User: What surface does this minibinder cover on its target, an S1-C subfamily serine protease from Burkholderiaceae?

Target, possibly a single domain: MVGDTKPGTKSTITIWRKGQTRDLPVTIAEMQPDKTTKADQKKPQPPKQRATNVLGLAVSDIPADQLKSLKLHNGVQVDAADGPAARVGLQKGDIVLRVGDTDITSAKQFDDLSAHLDPSKMVALLVRRGENTQFVPVRPRSSAQK

Starting binder: GGSDDDDEEAKEYAELLEEMIPQNRSKMDDKDKAKVKKLFTEFKEKAKKGDNYFPVFNKIMRFFAEVEEKNQ

Advisor: It covers several strands and neighboring loops. Its first and third helices rest on the target's nonpolar Met122, Val123, Ala124, Phe135 and Pro137, flanked by charged Arg98, Lys121 and Arg139. All structures and binding changes here are computed, not measured.

User: Can I order the binder with p.Leu16Ile, p.Lys27Ala, p.Phe64Tyr and p.Glu69Lys without worrying about losing binding?

Advisor: No, predicted binding drops sharply. The binder's Leu16 originally nestles against target Met122, Val123, Ala124 and Pro137, and a side chain branching nearer the backbone may fit poorly. This variant cannot be placed reliably, so its new contacts are unknown.

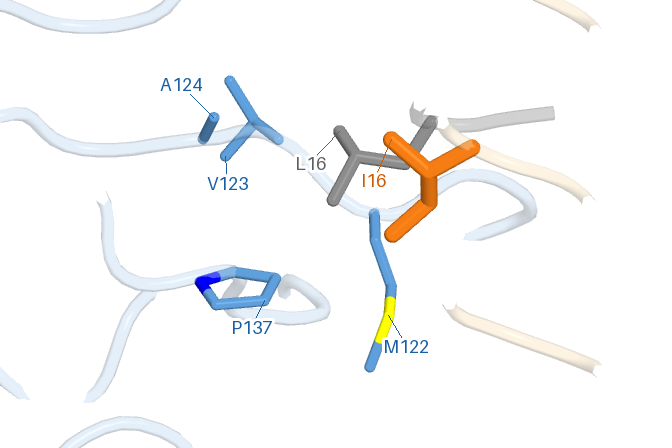
Binder p.Leu16Ile by target Met122, Val123, Ala124 and Pro137, with the old side chain gray, the new orange and target residues blue. Here and below, any dashes link polar atoms that lie close in one sampled model; the text follows the consensus of the predictions, so the two can differ.

User: Gain, loss or no change from p.Leu16Met, p.Gln23Asn, p.Phe64Met and p.Glu69Asp?

Advisor: A large predicted loss. The first three keep their partners, but the binder shifts, and its shorter Asp69 loses the hydrogen bond to target Thr133's backbone. Reach may matter, as may the flexible methionines fitting less snugly.

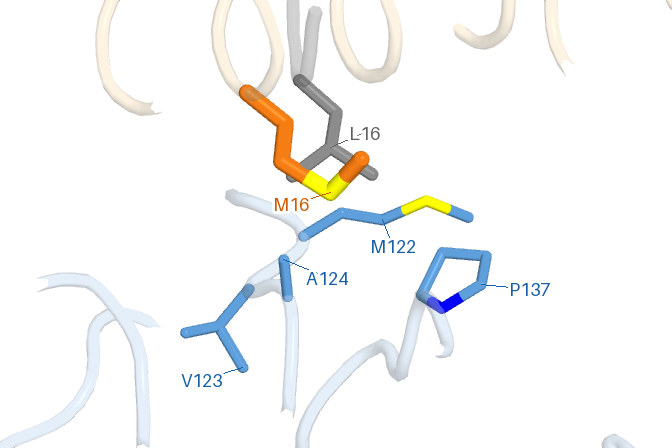
Binder p.Leu16Met by target Met122, Val123, Ala124 and Pro137.

User: Do p.Gln23Ser and p.Phe57Leu make this a better binder?

Advisor: No, a worse one in the prediction. The binder moves, its Ser23 only grazes target Asp101, and its Leu57 loses the ring's contact with target Pro137. Both smaller side chains probably leave gaps.

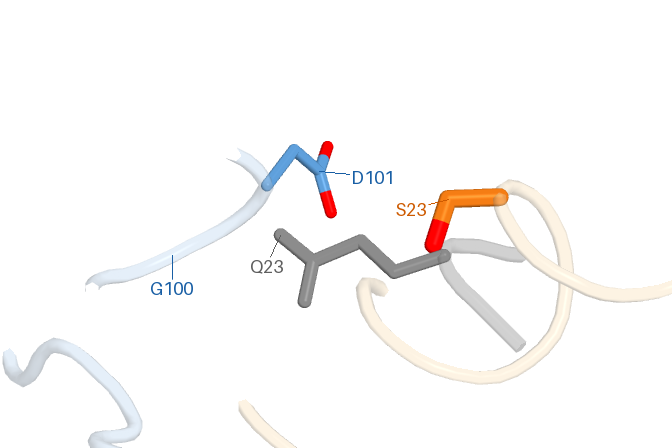
Binder p.Gln23Ser near target Gly100 and Asp101.

User: Can I safely order p.Glu12Met, p.Glu19Leu, p.Phe64Tyr and p.Glu69Asp?

Advisor: No, binding likely falls steeply. The binder gives up salt bridges to target Arg139 and Lys121, along with its hold on target Thr133. Its Tyr64 still meets target Phe135, but the pose changes and no single mutation can be blamed.

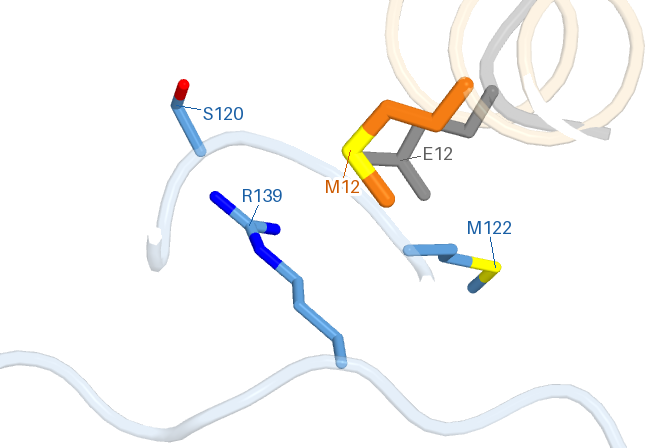
Binder p.Glu12Met near target Ser120, Met122 and Arg139.

User: Gain, loss or no change from p.Gly1Pro, p.Asp6Met, p.Lys38Arg and p.Asn58Gln?

Advisor: A predicted gain, and this variant becomes the reference, the design to build on and compare against. The binder's Asn58 only brushes target Asp23 beforehand, and none of the new residues holds a steady contact. The binder settles differently, but these contacts do not explain the gain.

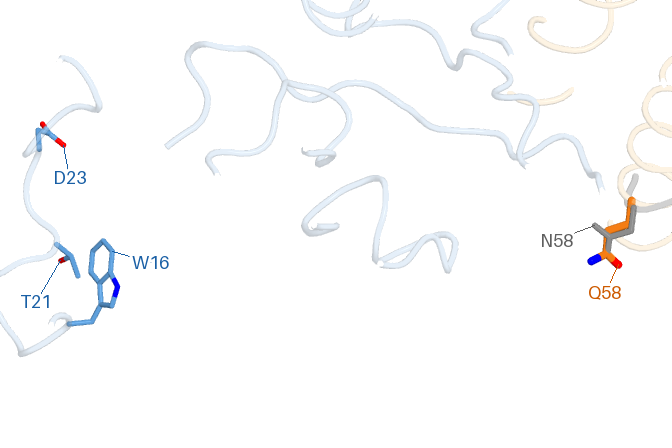
Binder p.Asn58Gln near target Trp16, Thr21 and Asp23.

User: Do p.Glu12Asp and p.Gln23Arg improve the binder?

Advisor: No, it is predicted to be about the same. The binder's Asp12 preserves the salt bridge to target Arg139. Its Arg23 stays against target Asp101 but loses the reference's contact with target Gly100 and backbone hydrogen bond to target Arg98, which therefore seem dispensable.

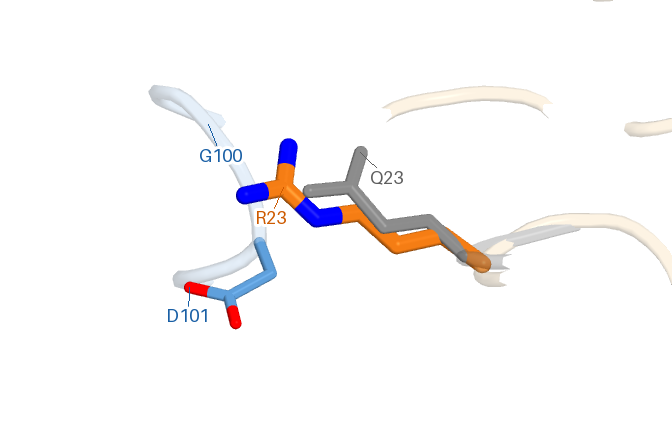
Binder p.Gln23Arg near target Gly100 and Asp101, with the old binder overlaid on the new pose.

User: Can I order p.Glu19Phe and p.Phe64Tyr without losing binding?

Advisor: No, expect a large drop. The binder's position 19 trades its salt bridge with target Lys121 for contact with target Gly100, which binder Gln23 loses as the pose shifts. Binder Tyr64 stays on target Phe135, though its hydroxyl may suit that nonpolar neighbor poorly.

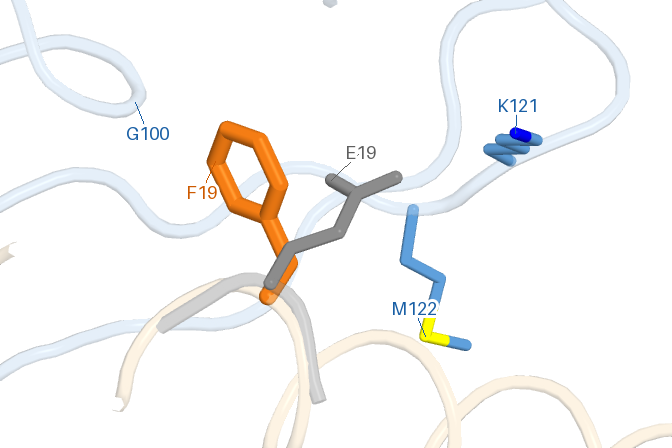
Binder p.Glu19Phe near target Gly100, Lys121 and Met122.

User: Gain, loss or no change from p.Glu15Leu with p.Phe64Tyr?

Advisor: A predicted loss. The binder's Leu15 leans on target Lys121, which glutamate hardly reaches, and its Tyr64 keeps target Phe135, while its Gln23 again leaves target Gly100. Tyrosine's recurrence in weaker variants makes it suspect, although it never appears alone.

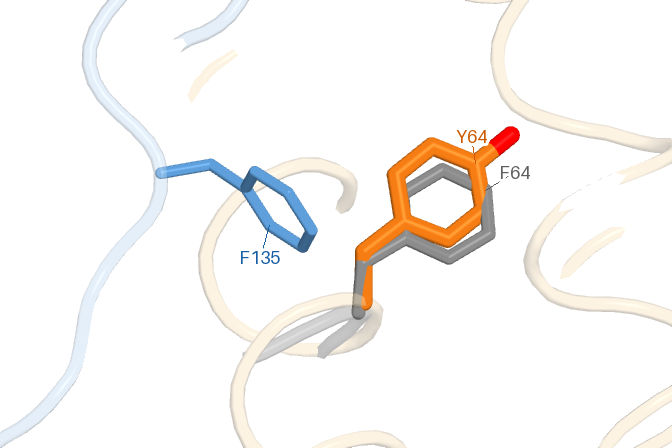
Binder p.Phe64Tyr beside target Phe135, with the old binder overlaid on the new pose.

User: Do p.Glu15Gln and p.Ala65Pro make a better binder?

Advisor: No, a much worse one by prediction, with no dependable pose. The binder's Ala65 lies in the third helix against target Gln134. Proline lacks the backbone hydrogen a helix needs, making it a likelier cause than the mild change at peripheral position 15.

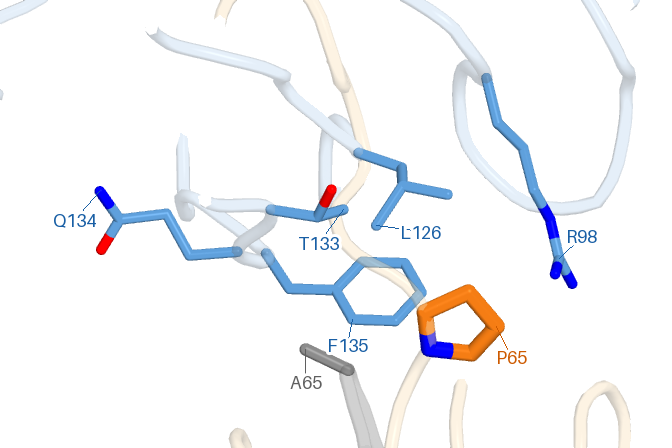
Binder p.Ala65Pro near target Arg98, Thr133, Gln134 and Phe135, with the variant overlaid on the earlier pose.

User: Can I order p.Glu12Asp, p.Glu19Lys, p.Gln23Met and p.Glu68Arg without worry?

Advisor: Yes, predicted binding holds about steady. The binder's Arg68 replaces a salt bridge to target Arg98 with like charges in proximity, yet keeps target Phe135. Binder Lys19 hydrogen-bonds to target Met122's backbone, and binder Glu15 takes over the bridge to target Lys121, perhaps compensating. The reference stays.

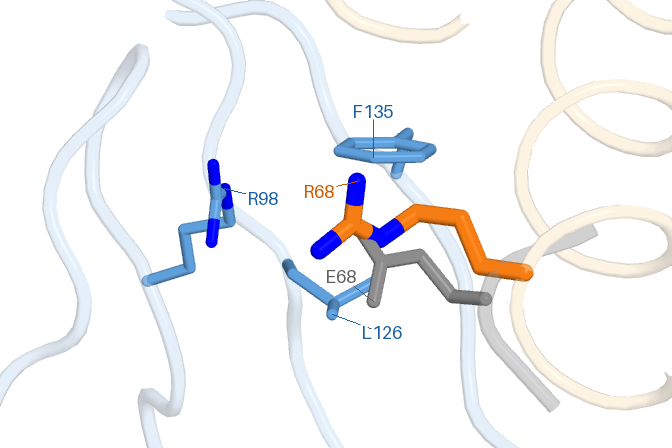
Binder p.Glu68Arg near target Arg98, Leu126 and Phe135.

User: Gain, loss or no change from p.Glu9Leu and p.Glu68Val?

Advisor: A predicted gain, making this the new reference. The binder's Val68 gives up target Arg98 and Leu126 but stays on target Phe135, while its Leu9 just reaches target Met122. In the shifted pose, binder Asn24 hydrogen-bonds to target Arg98, and binder Glu69 to target Thr133. A compact nonpolar residue may suit the ring better, though either mutation could be responsible.

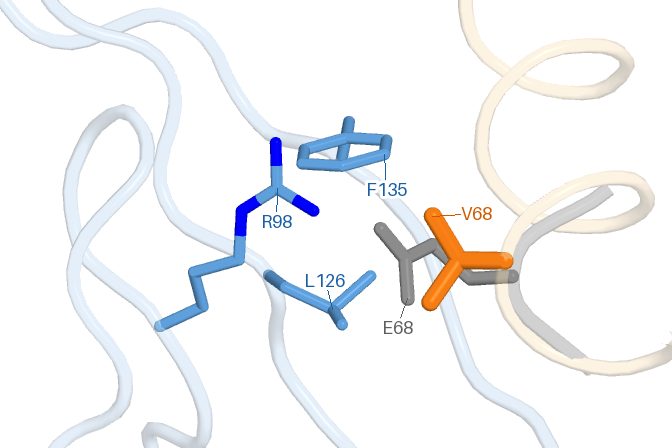
Binder p.Glu68Val near target Arg98, Leu126 and Phe135, with the old binder overlaid on the new pose.

User: Is the binder better with p.Glu12Asp, p.Glu19Asp, p.Asn24Gln and p.Arg62Ile?

Advisor: No, it is essentially no different in the prediction. Both aspartates keep their salt bridges, and position 62 still only skims target Gln134. The binder's Gln24 exchanges the hydrogen bond to target Arg98 for contact with target Phe135, possibly an even trade.

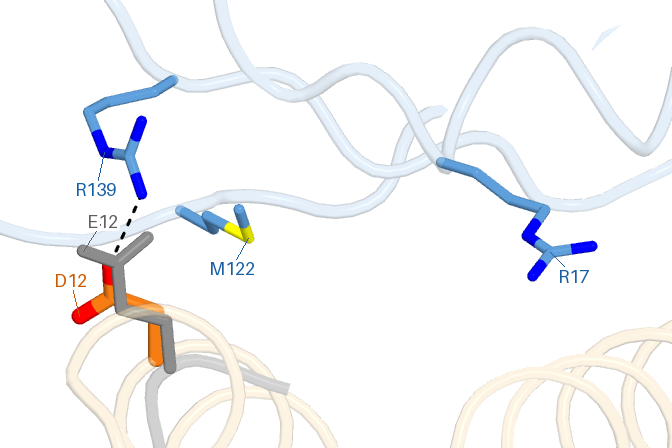
Binder p.Glu12Asp near target Arg17, Met122 and Arg139.

User: Can I order p.Leu16Val, p.Asn24Ser, p.Val68Phe and p.Glu69Arg without risking binding?

Advisor: No, binding likely drops a long way. The binder's smaller Val16 retains only target Met122 of leucine's four partners, and the hydrogen bonds to target Arg98 and Thr133 disappear. Binder Phe68 reaches target Arg98 and Leu126 as well as Phe135, apparently without offsetting those losses.

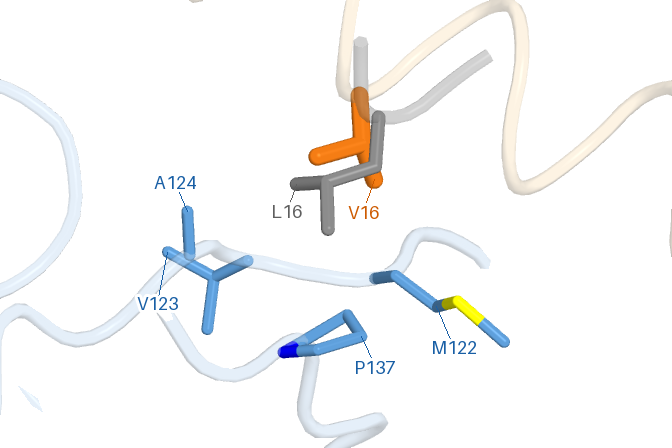
Binder p.Leu16Val by target Met122, Val123, Ala124 and Pro137.

User: Gain, loss or no change from p.Tyr13Glu, p.Leu16Lys, p.Phe57Ile and p.Val68Ala?

Advisor: A large predicted loss, with no trustworthy placement. The first two put charges where the binder covers target Met122, and the others shrink side chains against target Pro137 and Phe135. Burying charge while thinning nonpolar contact is probably costly.

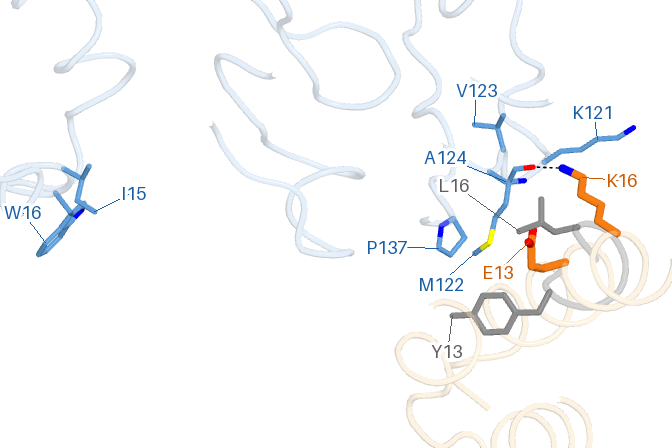
Binder p.Leu16Lys and p.Tyr13Glu near target Met122, Val123, Ala124 and Pro137.

User: Do p.Asp7Asn, p.Gln23His, p.Phe54Val and p.Phe57Tyr make a better binder?

Advisor: No, a far worse one is predicted. The binder's His23 keeps target Gly100 and Asp101, but its Tyr57 nearly loses target Pro137 as the pose moves. Binder Val54 gains target Ile13, though removing a large ring there might unsettle the binder's own fold.

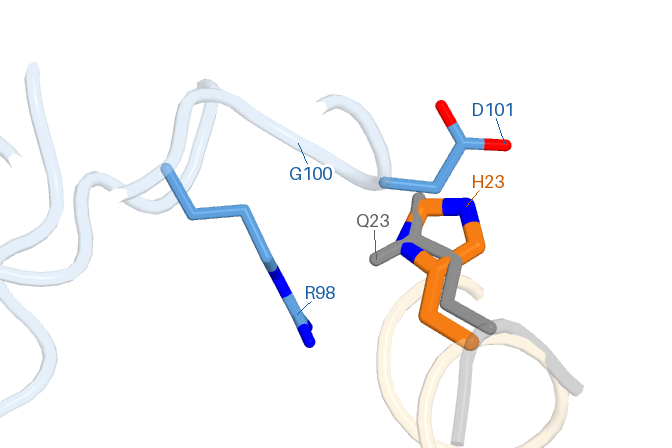
Binder p.Gln23His near target Arg98, Gly100 and Asp101.

User: Can I order p.Glu19Thr and p.Lys44Met without worrying about binding?

Advisor: Yes, it should hold about steady in the prediction. The binder's position 44 makes no lasting target contact either way, and its Thr19 loses the salt bridge to target Lys121. That bridge seems optional, so its loss alone is unlikely to explain the earlier drops.

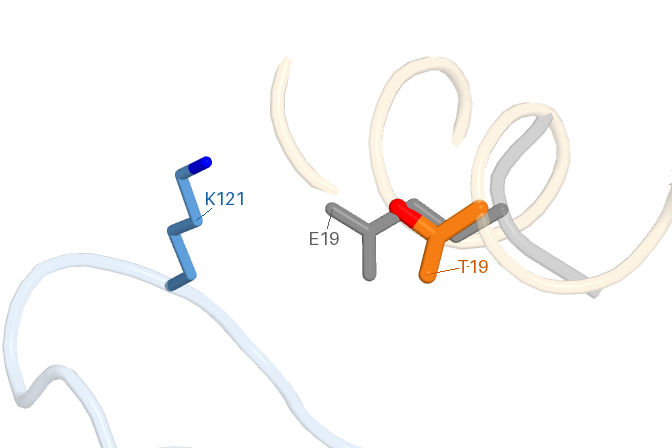
Binder p.Glu19Thr near target Lys121.

User: Which design comes out best?

Advisor: The reference carrying p.Gly1Pro, p.Asp6Met, p.Glu9Leu, p.Lys38Arg, p.Asn58Gln and p.Glu68Val. It is predicted to bind far better than the start, with a confidently modelled interface.

Its sequence: PGSDDMDELAKEYAELLEEMIPQNRSKMDDKDKAKVKRLFTEFKEKAKKGDNYFPVFQKIMRFFAEVVEKNQ

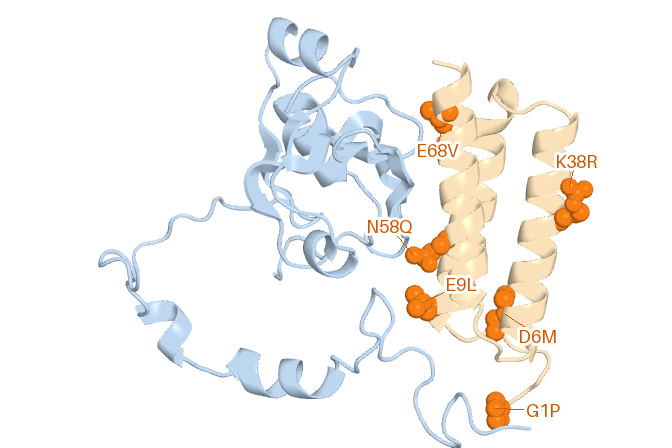
The final complex, with the target pale blue, the binder pale orange and side chains differing from the start as orange spheres.

User: What does this target want from a binder?

Advisor: The predictions favor nonpolar cover over the target's Met122 to Ala124 and Phe135 to Pro137, supplied by the binder's Tyr13, Leu16, Met20, Phe57, Met61, Phe64 and Val68. They also favor binder Glu69 reaching target Thr133. Every variant replacing binder Leu16, Phe57, Phe64 or Glu69 fares worse, though always alongside other mutations.

The rim is more forgiving. Binder position 12 takes either acid opposite target Arg139, position 19 accepts several polar residues, and position 23 tolerates long side chains. The predictions argue against charge or smaller residues in the nonpolar center, tyrosine at 57 or 64, large nonpolar residues at 19, and proline within the third helix.